Our target is an archaeal cyclophilin TM1367-like domain-containing protein: MNVYRVSNVEQLVRVIIDNKQLKVKLLREKNPIVCERFMSILPLEGTALTRNSEIFFIIPHSLGRGKLTNEVKAGDVAYWPMENSISFFYNDSKTQGNVIIFGKIIDGLEQIRGLTGVFTIRVEKIS

Our starting design is an 86-residue minibinder: DEEEEEEEEELPEEMREALRKFVERLSSGGSPPPPEVYFKYERDGRYKVRLVFDGTRYEQTITPRQARAFLRALQKFYREFQRANQ

Predicted structure:
């Protein structure tokens, strides 16, 4: 007899970068441990910065292990084990180091494309 | 804005100077290549922070407490420079 899993809630978070709001869908099937740990530490606040084609901020907790890659696409949300940071990528690129992609920006990506500077960031569950 | 953030004083003087210059470059908006900051999380729980701007590369290993102070100072200096440009 097959046991099937019923996902009754899509895991969504709101990311607020200064006055810009993003909606991020967590990719639980891709990297379930990182997604679970990320949800468990919300809400988060911090200082975000731009670099290359990303906005990133460091976090106070390890999110564990997952599937490493150095290739990202616009809209990817990733964890950097080496930095203990979260990045929001707004262009396709190859990273200098391995990341774990665990989310996707499903709304608001165009608001952050090309930003430069230092921002306040907040991340919270959508409820 | 007056100082109420004692953590800023936790930073080595050299790092504070480098950070202020980094933020000045970041705020100017006209200096390619853009300034960048990188962190490396070390096994002993510390961070190696790297600032890259104007052909200069500054690196320092800092504690988690200093990393928080670094980020607060960064944001404070950025606000100061943004206000000065208005």
């Amino acid at each position: 007899m097959n046991v099937y899993r019923v996902s009754n809630v899509e895991q969504l978070v709101r990311v607020i970068i200064d006055n810009k709001q993003l909606k991020v869908k967590l990719l639980r099937e891709k990297n379930p441990i990182v997604c679970e740990r990320f949800m468990s530490i919300l809400p988060l606040e911090g200082t975000a910065l731009t670099r290359n084609s990303e906005i990133f901020f460091i976090i106070p907790h390890s999110l564990g292990r997952g599937k490493l890659t150095n290739e990202v696409k616009a809209g990817d949300v990733a964890y950097w084990p080496m930095e203990n940071s979260i990045s929001f990528f707004y262009n396709d690129s190859k990273t200098q180091g391995n990341v774990i992609i665990f989310g996707k920006i499903i709304d608001g990506l165009e608001q952050i494309r090309g930003l430069t500077g230092v921002f306040t960031i907040r991340v919270e569950k959508i409820s | 804005d007056e100082e109420e953030e004692e953590e800023e004083e936790e930073l080595p003087e050299e790092m504070r100077e480098a950070l202020r210059k980094f933020v000045e470059r970041l705020s100017s908006g006209g200096s390619p290549p853009p300034p960048e900051v990188y962190f490396k999380y070390e096994r002993d729980g510390r961070y190696k922070v790297r600032l890259v701007f104007d052909g200069t590369r500054y690196e320092q290993t800092i504690t988690p407490r200093q990393a928080r102070a670094f980020l607060r100072a960064l944001q404070k200096f950025y606000r100061e420079f943004q206000r000065a440009n208005q």

Let's look at the site. The target presents hydrophobic L49, F56, I58 and V118 on its strands, along with polar T47, R51 and T120. The binder's first strand lies across this surface. Its V37 and F39 cover hydrophobic side chains, while backbone hydrogen bonds tie V37, F39 and Y41 to target R51, E83 and M82, respectively. The binder's third helix adds L71, L74, Q75 and Y78, reaching from target I58 to G117.

Every structure and effect on binding here is a model's prediction, presumably a reasonable guess, and none has been measured. We compare each candidate with the baseline, the best design so far.

## Candidate 1

We begin with F39->V/Q75->A, which is predicted to weaken binding greatly. In the baseline, F39 rests against target F56, I58 and E83, and Q75 hydrogen-bonds to target T47 and T120. Valine has less reach, and alanine cannot make those bonds. Either loss could matter, but the model finds no reliable placement for this binder, so we have no new contacts to inspect.

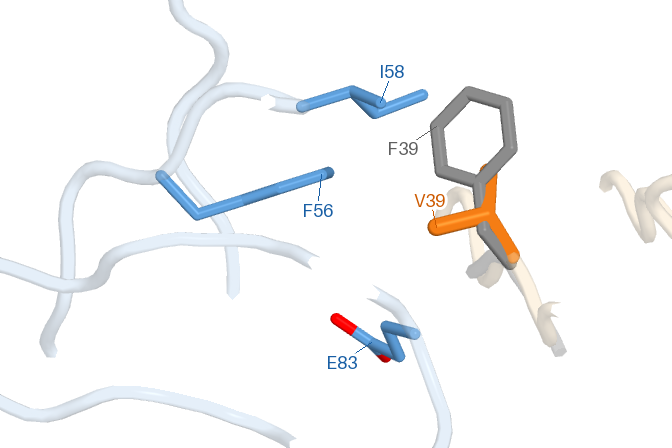
F39->V beside target F56, I58 and E83, with the old side chain in gray, the new one in orange and target residues in blue. Each close-up shows one of several predicted models, with close polar atoms joined by dashes; the text follows the consensus of the predictions, so the two can differ.

## Candidate 2

With F39->Y/Y41->H/L74->I, predicted binding is sharply reduced. Again the binder's position is uncertain. The mutations look conservative, yet they add a hydroxyl near target F56 and I58, shrink the ring against target E83 and N84, and change the branching against target L49 and V118. We cannot separate their effects.

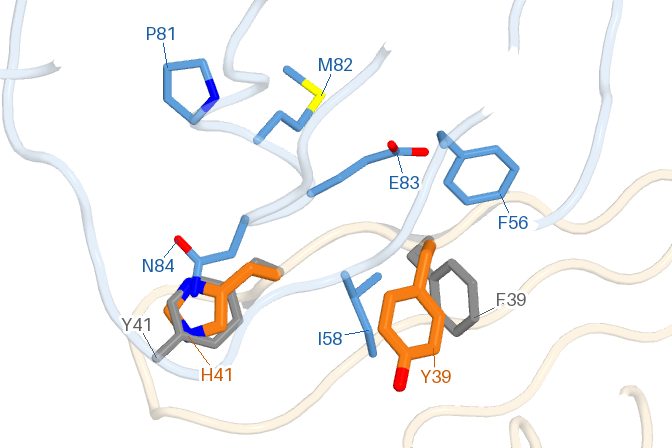
F39->Y and Y41->H, overlaid on the baseline pose, near target F56, I58 and P81 through N84.

## Candidate 3

E36->R/Y38->K is expected to hurt a great deal. Both positions lie on the first strand near target R51, which E36 grazes and Y38 leans against. Placing positive charges beside an arginine plausibly causes repulsion, though there is no dependable complex in which to check.

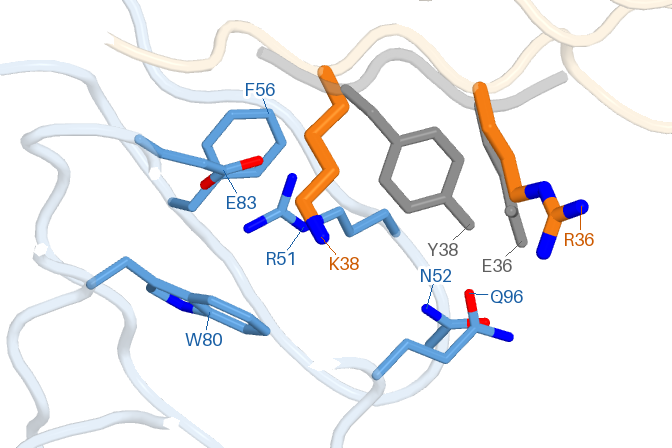
E36->R and Y38->K, overlaid on the baseline pose, with target R51, N52, F56 and E83.

## Candidate 4

Next comes Y38->P/Y41->F/Q60->S, and predicted binding falls steeply. No convincing arrangement emerges. Q60 has no regular contact with the target, and phenylalanine preserves the ring at 41. Proline is my suspect, since it could distort the strand between residues whose backbones bond to the target, but it is not tested alone.

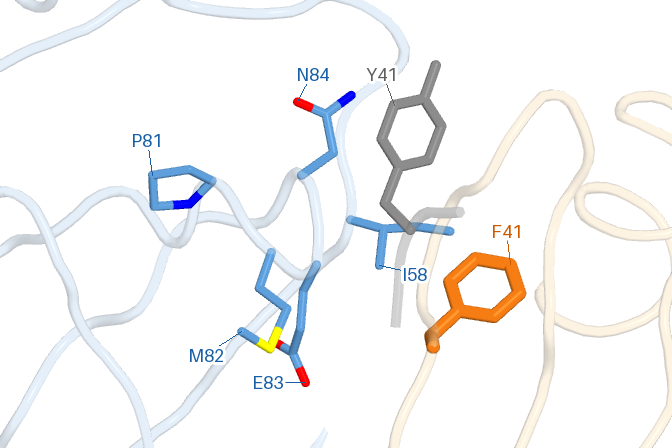
Y41->F, overlaid on the baseline pose, near target I58 and P81 through N84.

## Candidate 5

P34->Q leaves predicted binding essentially unchanged. This loop position, previously without a lasting contact, now touches target T116, and binder R79 forms a salt bridge with target D18. Meanwhile, binder L26 leaves target G117 and V37 leaves target F56. The gains and losses may cancel, and we keep the starting design.

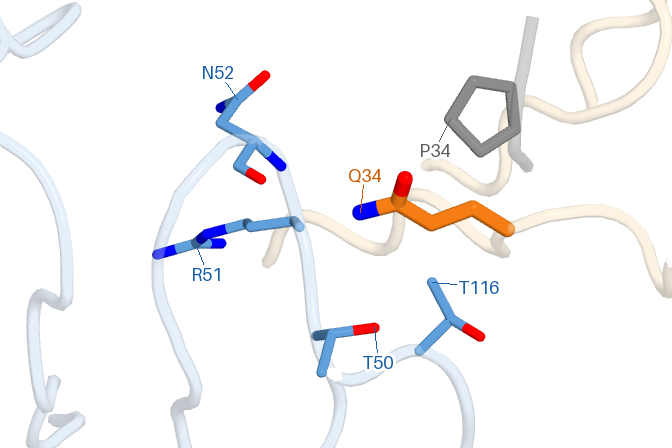
P34->Q with target T50, R51, N52 and T116.

## Candidate 6

The pair F39->V/K40->E is predicted to weaken binding severely. Valine still meets target I58 and E83, but loses the contact with F56 and the backbone bond to E83. Where K40 lay against target M82, glutamate only brushes M82 and E83. Poorer hydrophobic coverage and an acid beside an acid could both contribute.

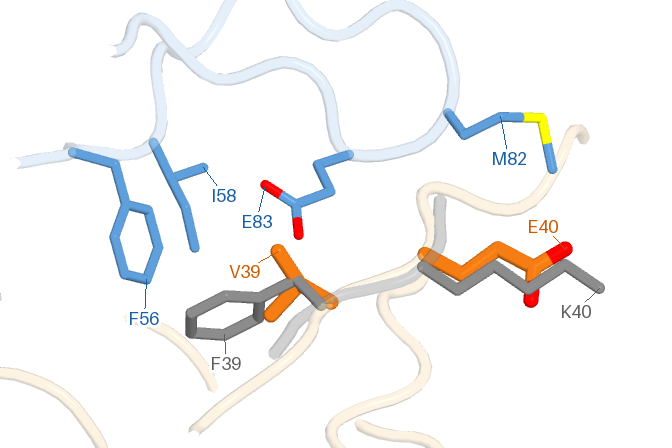
F39->V and K40->E with target F56, I58, M82 and E83.

## Candidate 7

For V37->M/K40->R/P64->Y, predicted binding is improved. P64, in the third helix, made no consistent contact, whereas tyrosine spreads over target I58, I59 and P60. Binder Y47, on the second strand, also gains hydrogen bonds to target N84 and the I59 backbone.

R40 keeps the contact with target M82. M37 only skims target R51 and F56, giving up valine's packing and backbone bond, and Q75 loses its bond to target T47. An aromatic ring covering more nonpolar surface is the likeliest explanation, although the mutations arrive together. All three enter the baseline.

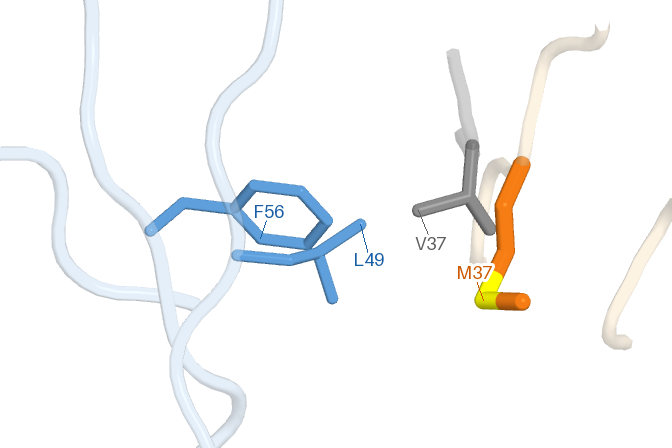
V37->M with target L49 and F56.

## Candidate 8

On its own, F39->G is expected to hurt. Glycine retains the backbone bond to target E83, but the packing against F56, I58 and E83 goes, as do Y47's new hydrogen bonds. Other contacts appear, including binder R68 against target I58, without making up the difference. The ring apparently contributes something the backbone bond cannot supply.

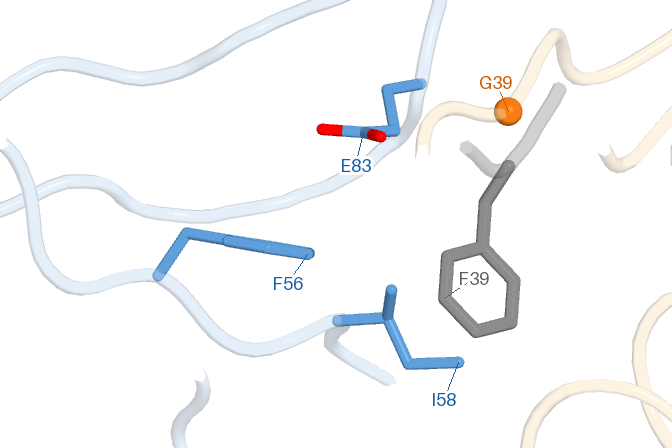
F39->G with target F56, I58 and E83.

## Candidate 9

Predicted binding is greatly reduced by F39->M/L74->R. Methionine keeps only the contact with target I58, and arginine abandons leucine's contact with target V118. The binder shifts, forming new hydrogen bonds through Y64 and R72 while L71 leaves target T47. A charged side chain probably suits the hydrophobic spot at 74 poorly, but the missing ring at 39 may matter as well.

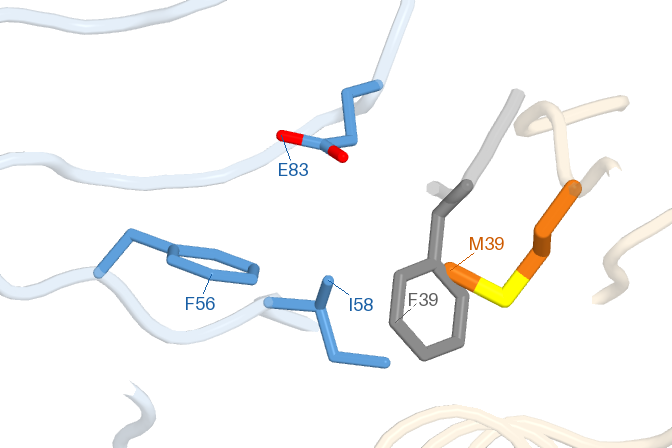
F39->M with target F56, I58 and E83.

## Candidate 10

The single mutation Y38->S is predicted to strengthen binding. Tyrosine pressed against target R51, while serine makes only glancing contact with R51 and E83. The contacts do not explain the gain. Perhaps a small, uncharged residue lets the strand settle more comfortably, without lysine's charge or proline's backbone constraint. We carry S38 forward.

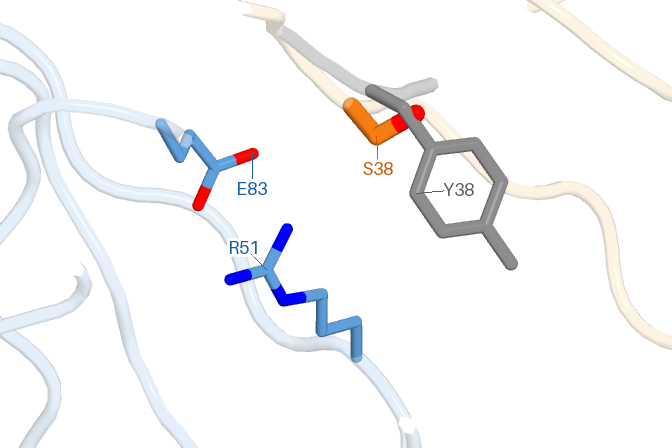
Y38->S with target R51 and E83.

## Candidate 11

F39->E/Y64->E/L74->M brings a large drop in predicted binding. The model cannot place the binder with confidence. Both rings that covered target I58 become acids, which are costly to bury, and position 39 also neighbors target E83. That seems a likelier cause than the milder swap beside target L49 and V118.

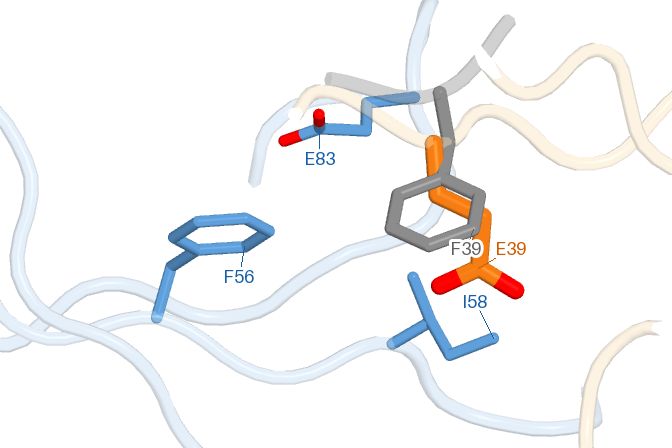
F39->E, overlaid on the baseline pose, with target F56, I58 and E83.

## Candidate 12

With Y41->L, predicted binding stays about the same. Leucine preserves the backbone bond to target M82 and the packing against N84, while losing E83. Binder L71 also trades target I58 for L49. The ring at 41 therefore seems dispensable, at least when leucine replaces it. The baseline keeps tyrosine.

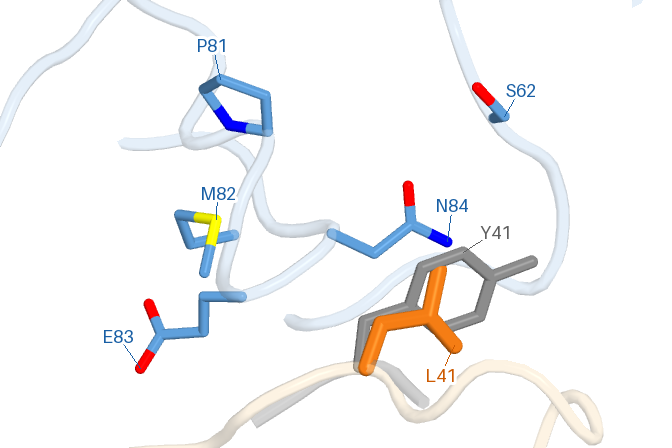
Y41->L with target S62 and P81 through N84.

## Candidate 13

Y78->T is expected to hurt badly. Tyrosine extends from the third helix over target G117 and V118, whereas threonine scarcely reaches V118. Binder F39 also loses its packing against target E83. Glycine leaves the target's backbone exposed for a broad ring to lie on, which may be why this one substitution costs so much.

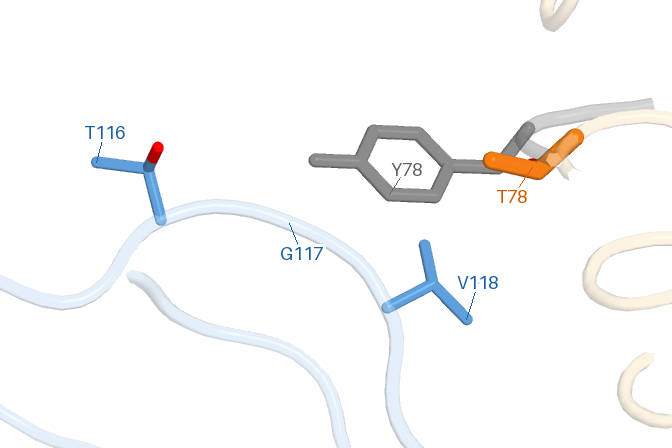
Y78->T with target T116, G117 and V118.

## Candidate 14

Now take F39->L/Y64->E/Q75->L, for which predicted binding is far weaker. No trustworthy complex results. Position 39 loses its ring, an acid replaces the tyrosine over target I58 through P60, and leucine cannot reproduce glutamine's hydrogen bond to target T120. Any of these could be responsible.

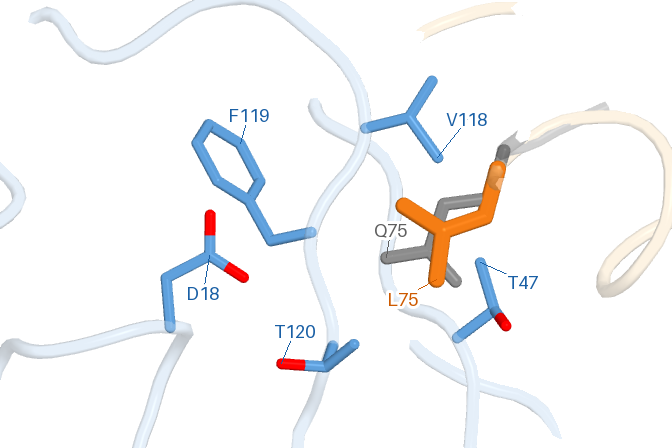
Q75->L with target D18, T47, V118, F119 and T120.

## Candidate 15

L71->M/Q75->K is expected to help. Lysine keeps glutamine's contact with target V118 and its bond to T120, and adds packing against T47. Its long carbon chain and hydrogen-bonding tip seem suited to this mixed surface. Methionine stays against target T47 but lets go of I58, as does binder Y47, while M37 recovers the backbone bond to target R51. We cannot divide the credit, and both mutations join the baseline.

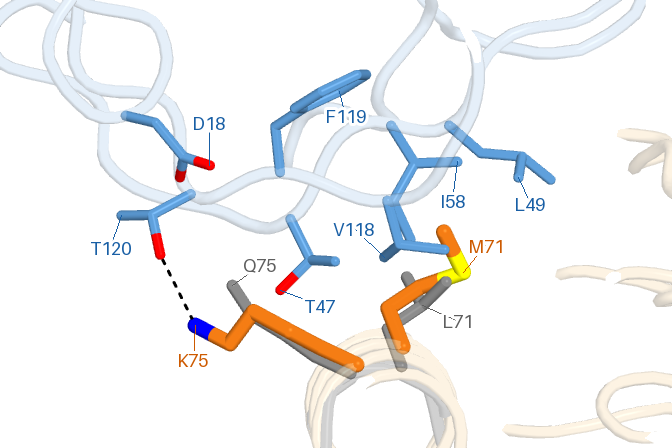
L71->M and Q75->K with target T47, L49, I58, V118 and T120.

## Candidate 16

E36->H/Y41->L/V49->L makes no appreciable difference to predicted binding. Histidine adds a contact with target R51, and M37 now meets target F56. L41 again holds target M82 and N84 while losing E83, and binder position 49, on the second strand, stays clear of the target. The added contacts bring no net gain, so the baseline stands.

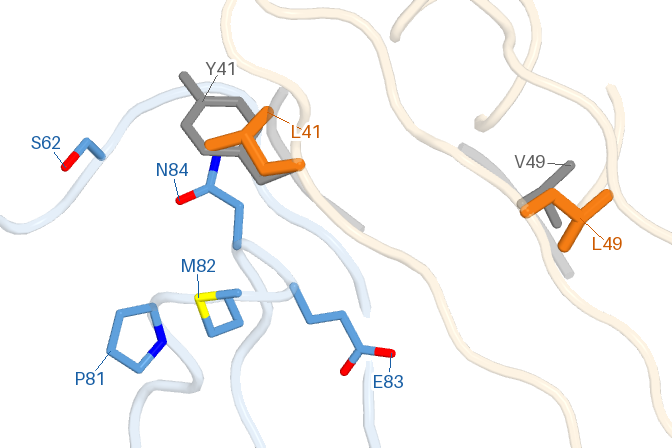
Y41->L and V49->L with target S62 and P81 through N84.

## What this target wants

The best design is candidate 15: DEEEEEEEEELPEEMREALRKFVERLSSGGSPPPPEMSFRYERDGRYKVRLVFDGTRYEQTITYRQARAFMRALKKFYREFQRANQ

It carries V37->M/Y38->S/K40->R/P64->Y/L71->M/Q75->K and is predicted to bind far more strongly than the starting design, with a confidently modelled interface.

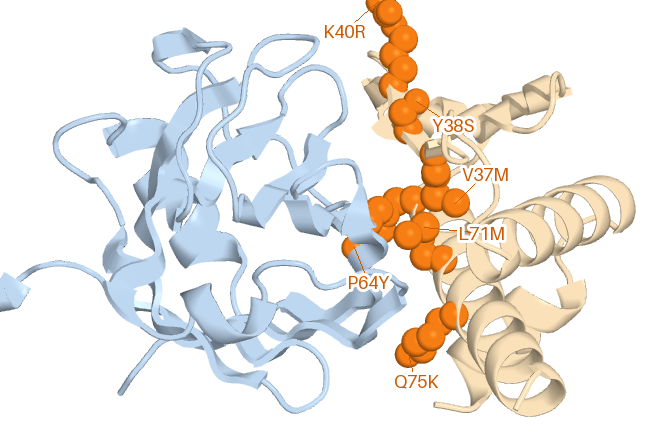
The whole final complex, with the target in pale blue, the binder in pale orange and side chains that differ from the start as orange spheres.

The predictions favor a binder strand whose backbone at 37, 39 and 41 bonds to target R51, E83 and M82. They favor phenylalanine at 39, over target F56 and I58. Every candidate that replaces it fares worse, though only glycine is tested alone. Position 38 does better with serine than tyrosine, and 41 accepts tyrosine or leucine.

Along the helix, they favor tyrosine at 78, over target G117 and V118. With less direct evidence, they also favor tyrosine at 64 over target I58 through P60, methionine at 71 against T47, leucine at 74 against L49 and V118, and lysine at 75 reaching T120. Around these, binder Y47 hydrogen-bonds to target I59 and N84, and binder R68 and R79 form salt bridges with target E45 and D18, although none of these three positions is mutated.

Most clearly, the predictions discourage stripping the rings from 39 and 78. From combined mutations, they also caution against charges at 39, 64 and 74, an acid at 40, paired positive charges beside target R51, proline within the strand, and a side chain at 75 that cannot hydrogen-bond.